# Reading a Binder Interface: DUF3837 Domain-Containing Protein

The target is a bacterial DUF3837 domain-containing protein.

Target sequence: MKPKSDLSRQLYELMLQRGYEKNFCDIVTKNLNTDFTASRMIGYLYHYDHPPVEEIADEMISILSDRNRIMQKKELEETNARWNDFLLHGFNNEEEEE

Starting binder sequence: MNKEEKKDLIYFLKLLFLIALYLVRRGKSKAAIRRFVKKLFNRYKDYLKDVSLDSFKKLADELKEYEDSDRGQVITEILIEVFKEFKEENN

The two are predicted to dock like this:
């Protein structure tokens, strides 16, 4: 299956270039399949040359746990509500598109 | 445990199981895999502190069904063994 996001595909190619096994690259990018999650891992790999598979797995779980925590918190729900309201009203009201 | 916490736990365990399978395929020692599992249990102990050994064994057996192999059985045993140690250390 082809990755959904551009950065997830870039992460896959980066990991292959670093010498990680194809099956591991698949595991990581299937789980970090958005630009948000993939960009976090790309940044991690720019700071650490060739971390062991175990450290990549730990970082991947940390990235996904942070996303889930953000999505589940009431602060995140409040932020999402404000963000959705901004998307529906902020651009139209402030930019004078008509 | 609420529905969202159970869902997070199952996702965590599925990912851990998948990585452990990969490590077994790479020929990593049982000791190395146990250290990896223990590190992650401790890092995410808020997910695990209220889970009983019996409940954990049931979840581990369900994860084994996703990978019907000798390697899956080895991983399931490691997960259960390390979880027992984790509960003893945190009780």

Every structure and binding outcome below is computed, not measured: a model builds each interface, and a score on that interface supplies the predicted effect on binding.

## 1. Y11E, F12R and L23V

The starting design is the current lead. All three mutations fall on the binder's helix 1. Y11E and F12R replace aromatic rings with charged chains, and L23V trims a greasy one. The lead has no trustworthy modelled placement on the target, so what the old residues touch is unknown.

The triple variant is thought to leave this binder less able to bind the target, and the lead stays. The new placement is no more reliable. One possible reason is that F12 serves a greasy contact, which arginine's charge would suit badly.

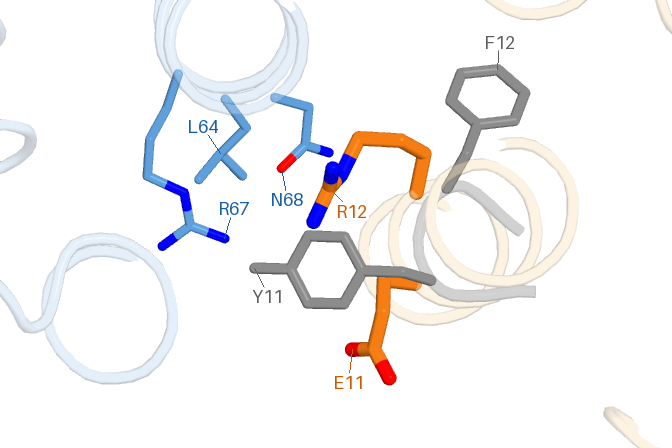
Close-up of Y11E and F12R, with the old binder laid onto the new pose: old side chains gray, new ones orange, and target residues L64, R67 and N68 blue. Each close-up shows one of several predicted models, with close polar atoms joined by dashes; only those that persist from model to model count as bonds in the text.

## 2. L18M, R25F and K28P

L18 and R25 sit on helix 1, and K28 in the loop after it. L18M swaps one greasy chain for a more flexible one, R25F trades a positive charge for an aromatic ring, and K28P puts a rigid proline in place of a charged lysine. Their original contacts cannot be read with confidence.

For this variant, predicted affinity relative to the lead falls, so none of the mutations is kept. The new contacts are equally uncertain. Proline may disturb the loop, but nothing here separates its effect from the other two.

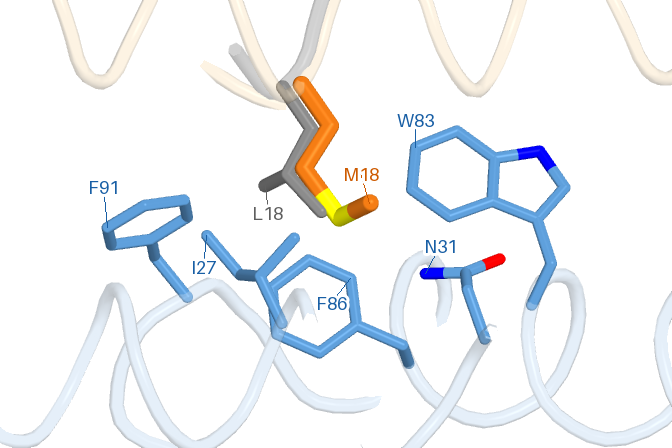
Close-up of L18M, with the old binder laid onto the new pose and target residues I27, N31, W83, F86 and F91 drawn.

## 3. I19W and K28H

I19W puts a large aromatic ring on helix 1 where a medium-sized greasy chain was. K28H replaces the loop lysine with histidine, which is smaller and usually less charged. Neither original residue has a dependable contact to report.

Predicted binding after I19W and K28H is weaker, and the lead is unchanged. The model still settles on no convincing placement. Tryptophan's bulk may be hard to fit at position 19, though K28H could share the blame.

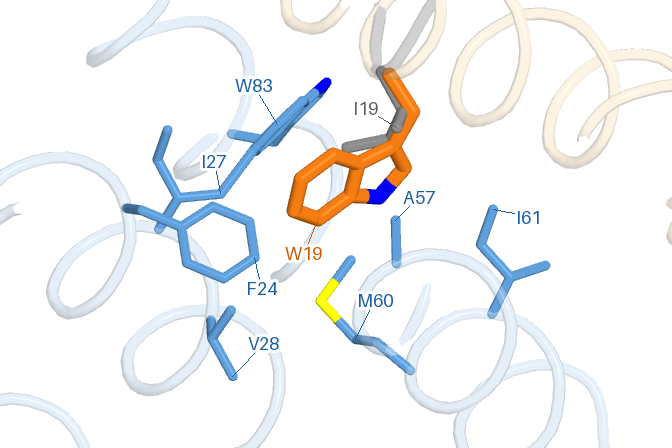
Close-up of I19W, with the old binder laid onto the new pose and target residues F24, I27, V28, A57, M60, I61 and W83 drawn.

## 4. I19Y, R26M and R43K

Position 19 changes again, now to tyrosine, which is aromatic and carries a polar hydroxyl. Also on helix 1, R26M removes a positive charge. On helix 2, R43K keeps the charge but changes its shape. The old contacts remain unknown.

In this variant, the modelled bond with the target is weaker than in the current lead, which stays in place. The new interface is also unreliable. Both aromatic replacements at I19 have now come with a predicted loss, which may reflect their size, but each had companions.

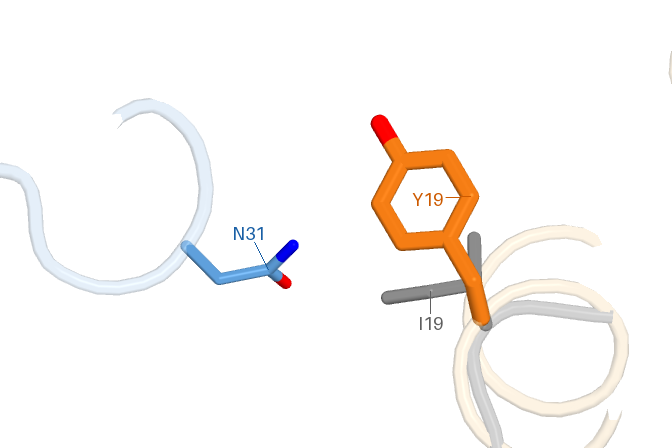
Close-up of I19Y, with the old binder laid onto the new pose and target residue N31 drawn.

## 5. L23F and K39I

L23F enlarges a greasy side chain on helix 1. K39I, on helix 2, exchanges a long, positively charged chain for a greasy one. What L23 and K39 do at the interface is still unclear.

The double variant is thought to leave this binder less able to bind the target, so the lead holds. No new contact can be trusted either. If K39 faces an acidic part of the target, isoleucine would give up a useful attraction; that is only a conjecture at this stage.

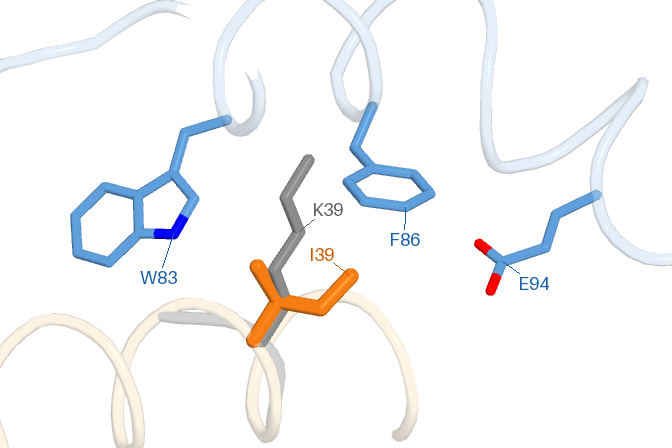
Close-up of K39I, with the old binder laid onto the new pose and target residues W83, F86 and E94 drawn.

## 6. L15F, L18Y and Y47R

Two helix 1 leucines become aromatic: L15F stays greasy, while L18Y adds a hydroxyl. In a loop farther along the chain, Y47R replaces an aromatic ring with a positive charge. None of the three has a settled contact in the lead.

For this variant, predicted affinity relative to the lead falls, and all three mutations are dropped. The placement remains doubtful. The larger rings may crowd helix 1, or the loss of Y47 may matter; the contacts cannot decide.

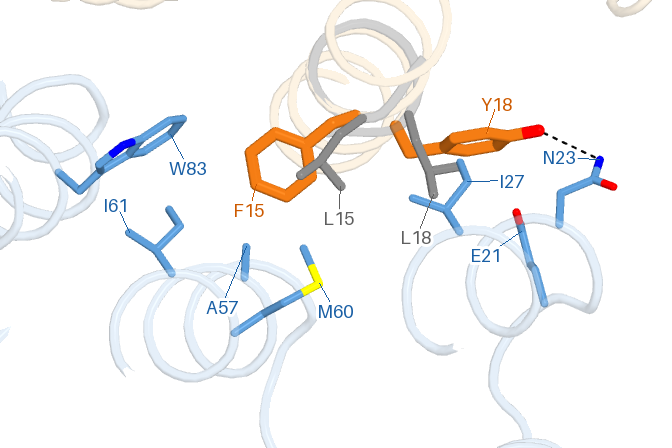
Close-up of L15F and L18Y, with the old binder laid onto the new pose and target residues E21, N23, I27, A57, M60, I61 and W83 drawn.

## 7. E4I and L21D

These helix 1 mutations run in opposite directions. E4I turns a negative residue greasy, and L21D turns a greasy residue negative. Neither E4 nor L21 has a contact that can be relied on.

Predicted binding after E4I and L21D is about the same, so the lead is not replaced. The new model gives no firm contacts. Either both positions matter little here or two effects cancel, and the pair cannot tell us which.

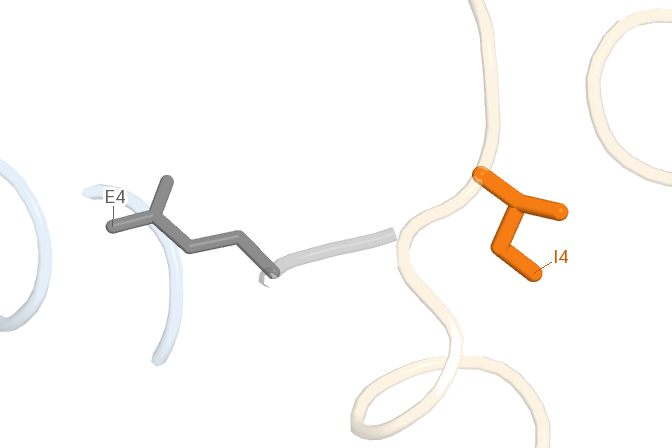
Close-up of E4I, with the old binder laid onto the new pose and no target residue close enough to be drawn.

## 8. D8N, R43K and Y44H

On helix 1, D8N removes a negative charge but keeps a similar shape. On helix 2, R43K preserves the positive charge. In the loop just after, Y44H swaps one ring for a smaller, more polar one. The old contacts are still undefined.

In this variant, the modelled bond with the target is far stronger than in the current lead, and it becomes the new lead. There is now an interface to read. N8 hydrogen-bonds to the target's N68, K43 forms a salt bridge with D58, and H44 hydrogen-bonds to D58 while resting against I61 and S62. Polar and positive groups plausibly suit this acidic spot, but no single mutation can claim the gain.

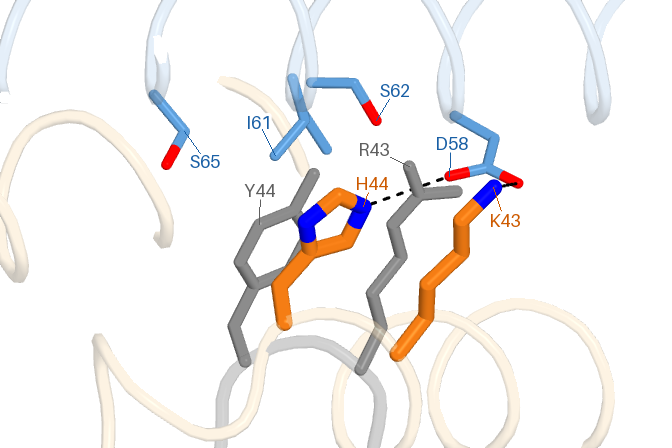
Close-up of R43K and Y44H, with target residues D58, I61, S62 and S65 drawn.

## 9. E4K, F12G and L15A

All three positions are on helix 1. In the lead, E4 lies near the target's E75, a pairing of like charges that E4K would reverse. F12 presses against I61 and L15 against M60; F12G and L15A strip most of that greasy surface away.

The triple variant is thought to leave this binder far less able to bind the target, so the lead stays. The model loses its reliable placement. The likeliest reason is the lost greasy surface facing I61 and M60, although E4K cannot be cleared.

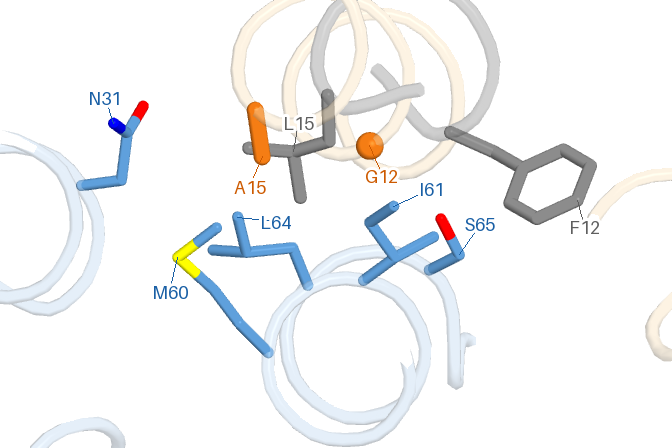
Close-up of F12G and L15A, with target residues N31, M60, I61, L64 and S65 drawn.

## 10. F12Y and L16E

F12 and L16, both on helix 1, each contact the target's I61. F12Y keeps the ring and adds a hydroxyl, while L16E exchanges a greasy chain for a negative one.

For the double variant, predicted affinity relative to the lead falls sharply, and neither mutation is carried forward. The dependable pose disappears again. Placing charge and extra polarity beside greasy I61 is a reasonable explanation, with the two contributions unresolved.

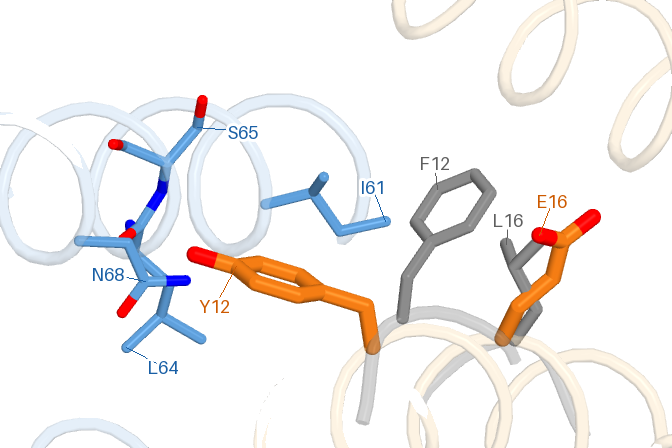
Close-up of F12Y and L16E, with the variant laid onto the earlier design's pose and target residues I61, L64, S65 and N68 drawn.

## 11. K39I and Y47T

K39, on helix 2, makes a salt bridge with the target's E55. Y47, in the loop, lies against I61 and S65. K39I removes the charge, and Y47T replaces a broad ring with a small polar chain.

Predicted binding after K39I and Y47T is much weaker, and the lead remains. No trustworthy contacts survive. Isoleucine cannot pair with an acidic residue and threonine covers less of I61, so either change could plausibly hurt.

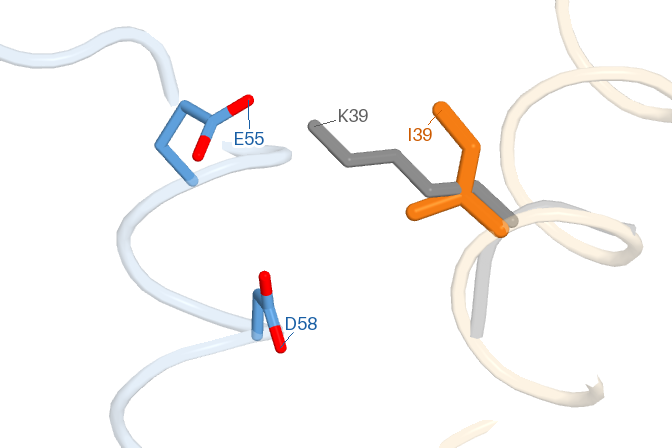
Close-up of K39I, with the variant laid onto the earlier design's pose and target residues E55 and D58 drawn.

## 12. Y11D and K28M

Y11, on helix 1, hydrogen-bonds to the target's N31 and touches L64. K28, in the loop, forms a salt bridge with E54. Y11D introduces a short negative chain, and K28M a greasy, uncharged one.

In this variant, the modelled bond with the target is stronger than in the current lead, so both mutations are carried forward. The immediate contacts do not explain it: D11 holds no lasting contact, and M28 only grazes E54. Elsewhere, the binder's L40 now reaches I61, which may compensate in part.

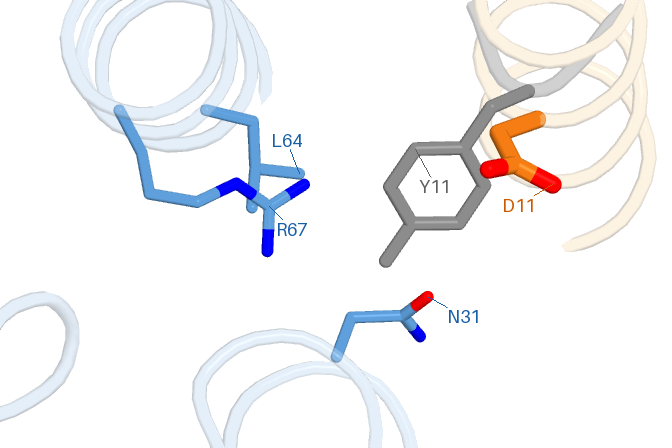
Close-up of Y11D, with target residues N31, L64 and R67 drawn.

## 13. L16K, F36L and K43M

On helix 1, L16 contacts I61. On helix 2, F36 lies against E54 and A57, and K43 pairs with D58. L16K adds a charge, F36L trades a ring for a smaller greasy chain, and K43M removes a charge.

The triple variant is thought to leave this binder far less able to bind the target, and the lead is retained. Its placement is no longer reliable. A charge facing I61 may be part of the trouble, but the three mutations cannot be separated.

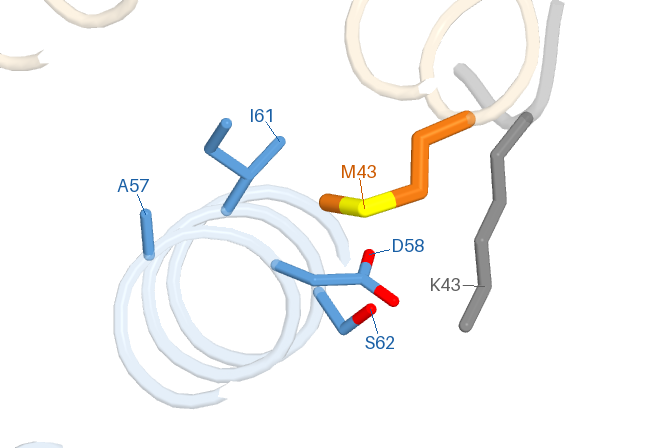
Close-up of K43M, with the variant laid onto the earlier design's pose and target residues A57, D58, I61 and S62 drawn.

## 14. R26Q and L40K

R26, on helix 1, has a salt bridge with the target's E21. L40, on helix 2, rests against D58 and I61. R26Q keeps polarity but loses charge; L40K gives up greasiness for a long positive chain.

For the double variant, predicted affinity relative to the lead rises, and it becomes the new lead. Q26 scarcely meets E21, but K40 forms a salt bridge with D58 and hydrogen-bonds to the backbone of E54. The binder also shifts: K3 now pairs with E75, E4 meets N68 and R69, and L16 leaves I61. Positive charge near E54 and D58 is a sensible partial explanation.

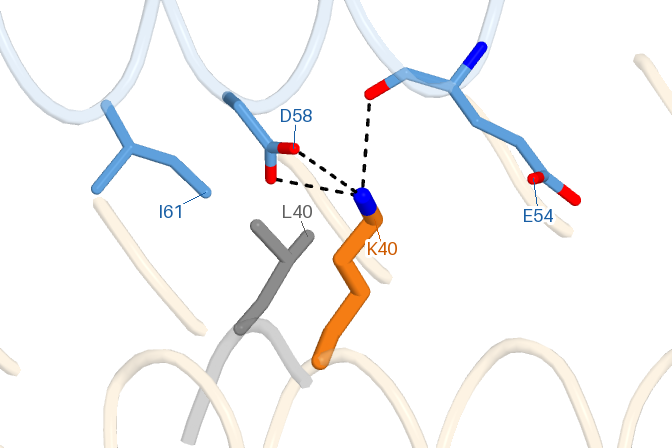
Close-up of L40K, with target residues E54, D58 and I61 drawn.

## 15. K3E, N8Y and K43R

K3 and N8 sit on helix 1, where K3 pairs with E75 and N8 hydrogen-bonds to N68 and touches S65. On helix 2, K43 pairs with D58. K3E reverses a charge, N8Y adds a large ring, and K43R keeps the charge.

Predicted binding after these mutations is much weaker, so the lead stands. R43 keeps its salt bridge, but E3 has no stable partner and Y8 retains only S65. Contacts from E4 and K7 to N68 also vanish. Setting a negative E3 near negative E75 probably contributes.

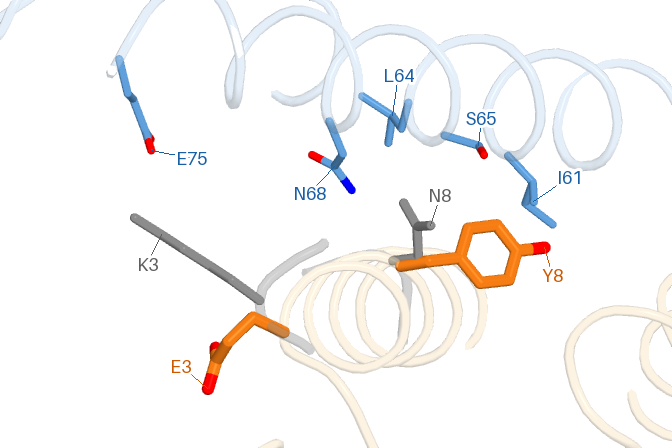
Close-up of K3E and N8Y, with target residues I61, L64, S65, N68 and E75 drawn.

## 16. L15V, Y22H and K43T

On helix 1, L15 touches N31, M60, I61 and L64, while Y22 covers E21, N23, F24 and I27. On helix 2, K43 pairs with D58. L15V is a modest trim, Y22H a smaller ring, and K43T an uncharged, shorter chain.

In this variant, the modelled bond with the target is about as strong as in the current lead, which is kept. V15 still meets M60 and I61 and adds A57; H22 keeps E21 and F24. T43 hardly reaches D58, but H44 now lies against it. These retained and replacement contacts may balance the losses.

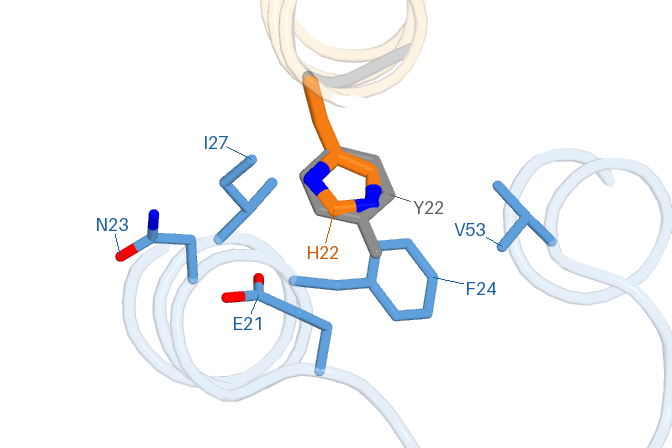
Close-up of Y22H, with target residues E21, N23, F24, I27 and V53 drawn.

## 17. N2E and F36E

N2, near the start of the chain, only grazes the target's Q72. F36, on helix 2, lies against E54. Both mutations, N2E and F36E, introduce a negative charge.

The double variant is thought to leave this binder far less able to bind the target, and the lead is unchanged. E36 now sits close to E54, like charge facing like, while K39 loses its salt bridge with that same residue. Repulsion at E54 is the natural inference, though N2E is not ruled out.

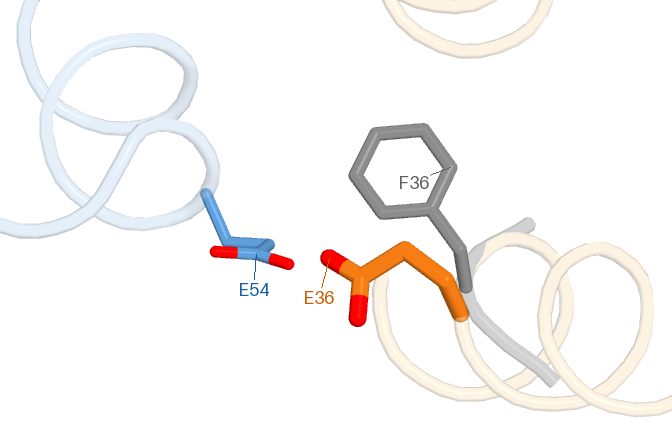
Close-up of F36E, with target residue E54 drawn.

## 18. N2Y, L15F and L18M

N2 again barely reaches Q72. On helix 1, L15 contacts N31, M60, I61 and L64, and L18 lightly brushes I27 and N31. N2Y and L15F bring in rings; L18M brings a flexible greasy chain.

For the triple variant, predicted affinity relative to the lead falls sharply, and nothing is carried forward. F15 gains I27 and A57 but loses N31 and L64, and M18 settles on I27. K14's hydrogen bond to N31 and I19's contact with A57 disappear. The larger ring at 15 may force this rearrangement.

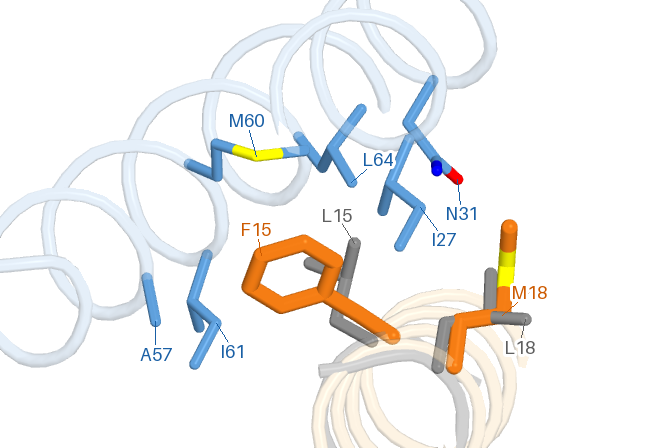
Close-up of L15F and L18M, with target residues I27, N31, A57, M60, I61 and L64 drawn.

## The overall best design

The best design is the one reached with R26Q and L40K. It combines D8N, Y11D, R26Q, K28M, L40K, R43K and Y44H, and its predicted binding is far stronger than the starting design's.

Final binder sequence: MNKEEKKNLIDFLKLLFLIALYLVRQGMSKAAIRRFVKKKFNKHKDYLKDVSLDSFKKLADELKEYEDSDRGQVITEILIEVFKEFKEENN

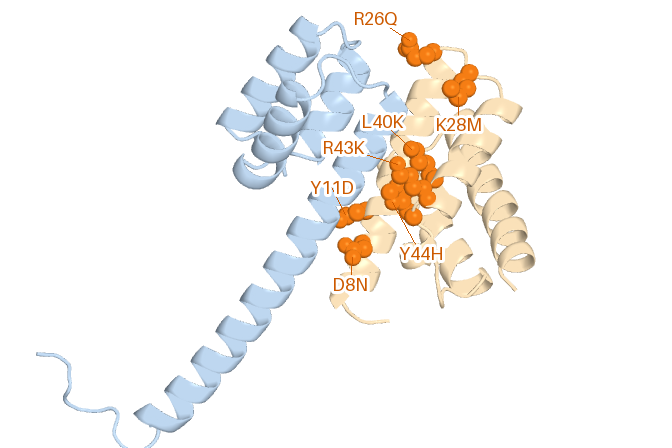
The whole final complex, with the target pale blue, the binder pale orange, and side chains that differ from the start shown as orange spheres.

## What this target wants from a binder

The predictions favor a greasy strip on helix 1 facing the target's M60, I61 and L64. F12 and L15 carry much of it. Every replacement tried at F12 accompanies a loss, and L15 tolerates valine but not, in the combinations tried, alanine or phenylalanine. Keep I19 medium-sized and Y47 aromatic, with the caution that their mutations never came alone. L16 is less clear: charge there accompanies losses, yet the best design no longer uses its contact with I61.

Around the target's E54, D58 and E75, the predictions favor positive chains: K40 and K39 near the first two, K3 near the third. K43 also pairs with D58, but threonine there costs nothing overall in its one combination, so that salt bridge looks replaceable. F36 seems best left as a ring, and a negative charge facing E54 is best avoided.

At N68, a small polar N8 fits the model better than a bulky tyrosine. D11 pairs with R67 in the final model, although Y11E accompanied a loss in the starting design. Because most mutations arrived in groups, these are leads to test one at a time.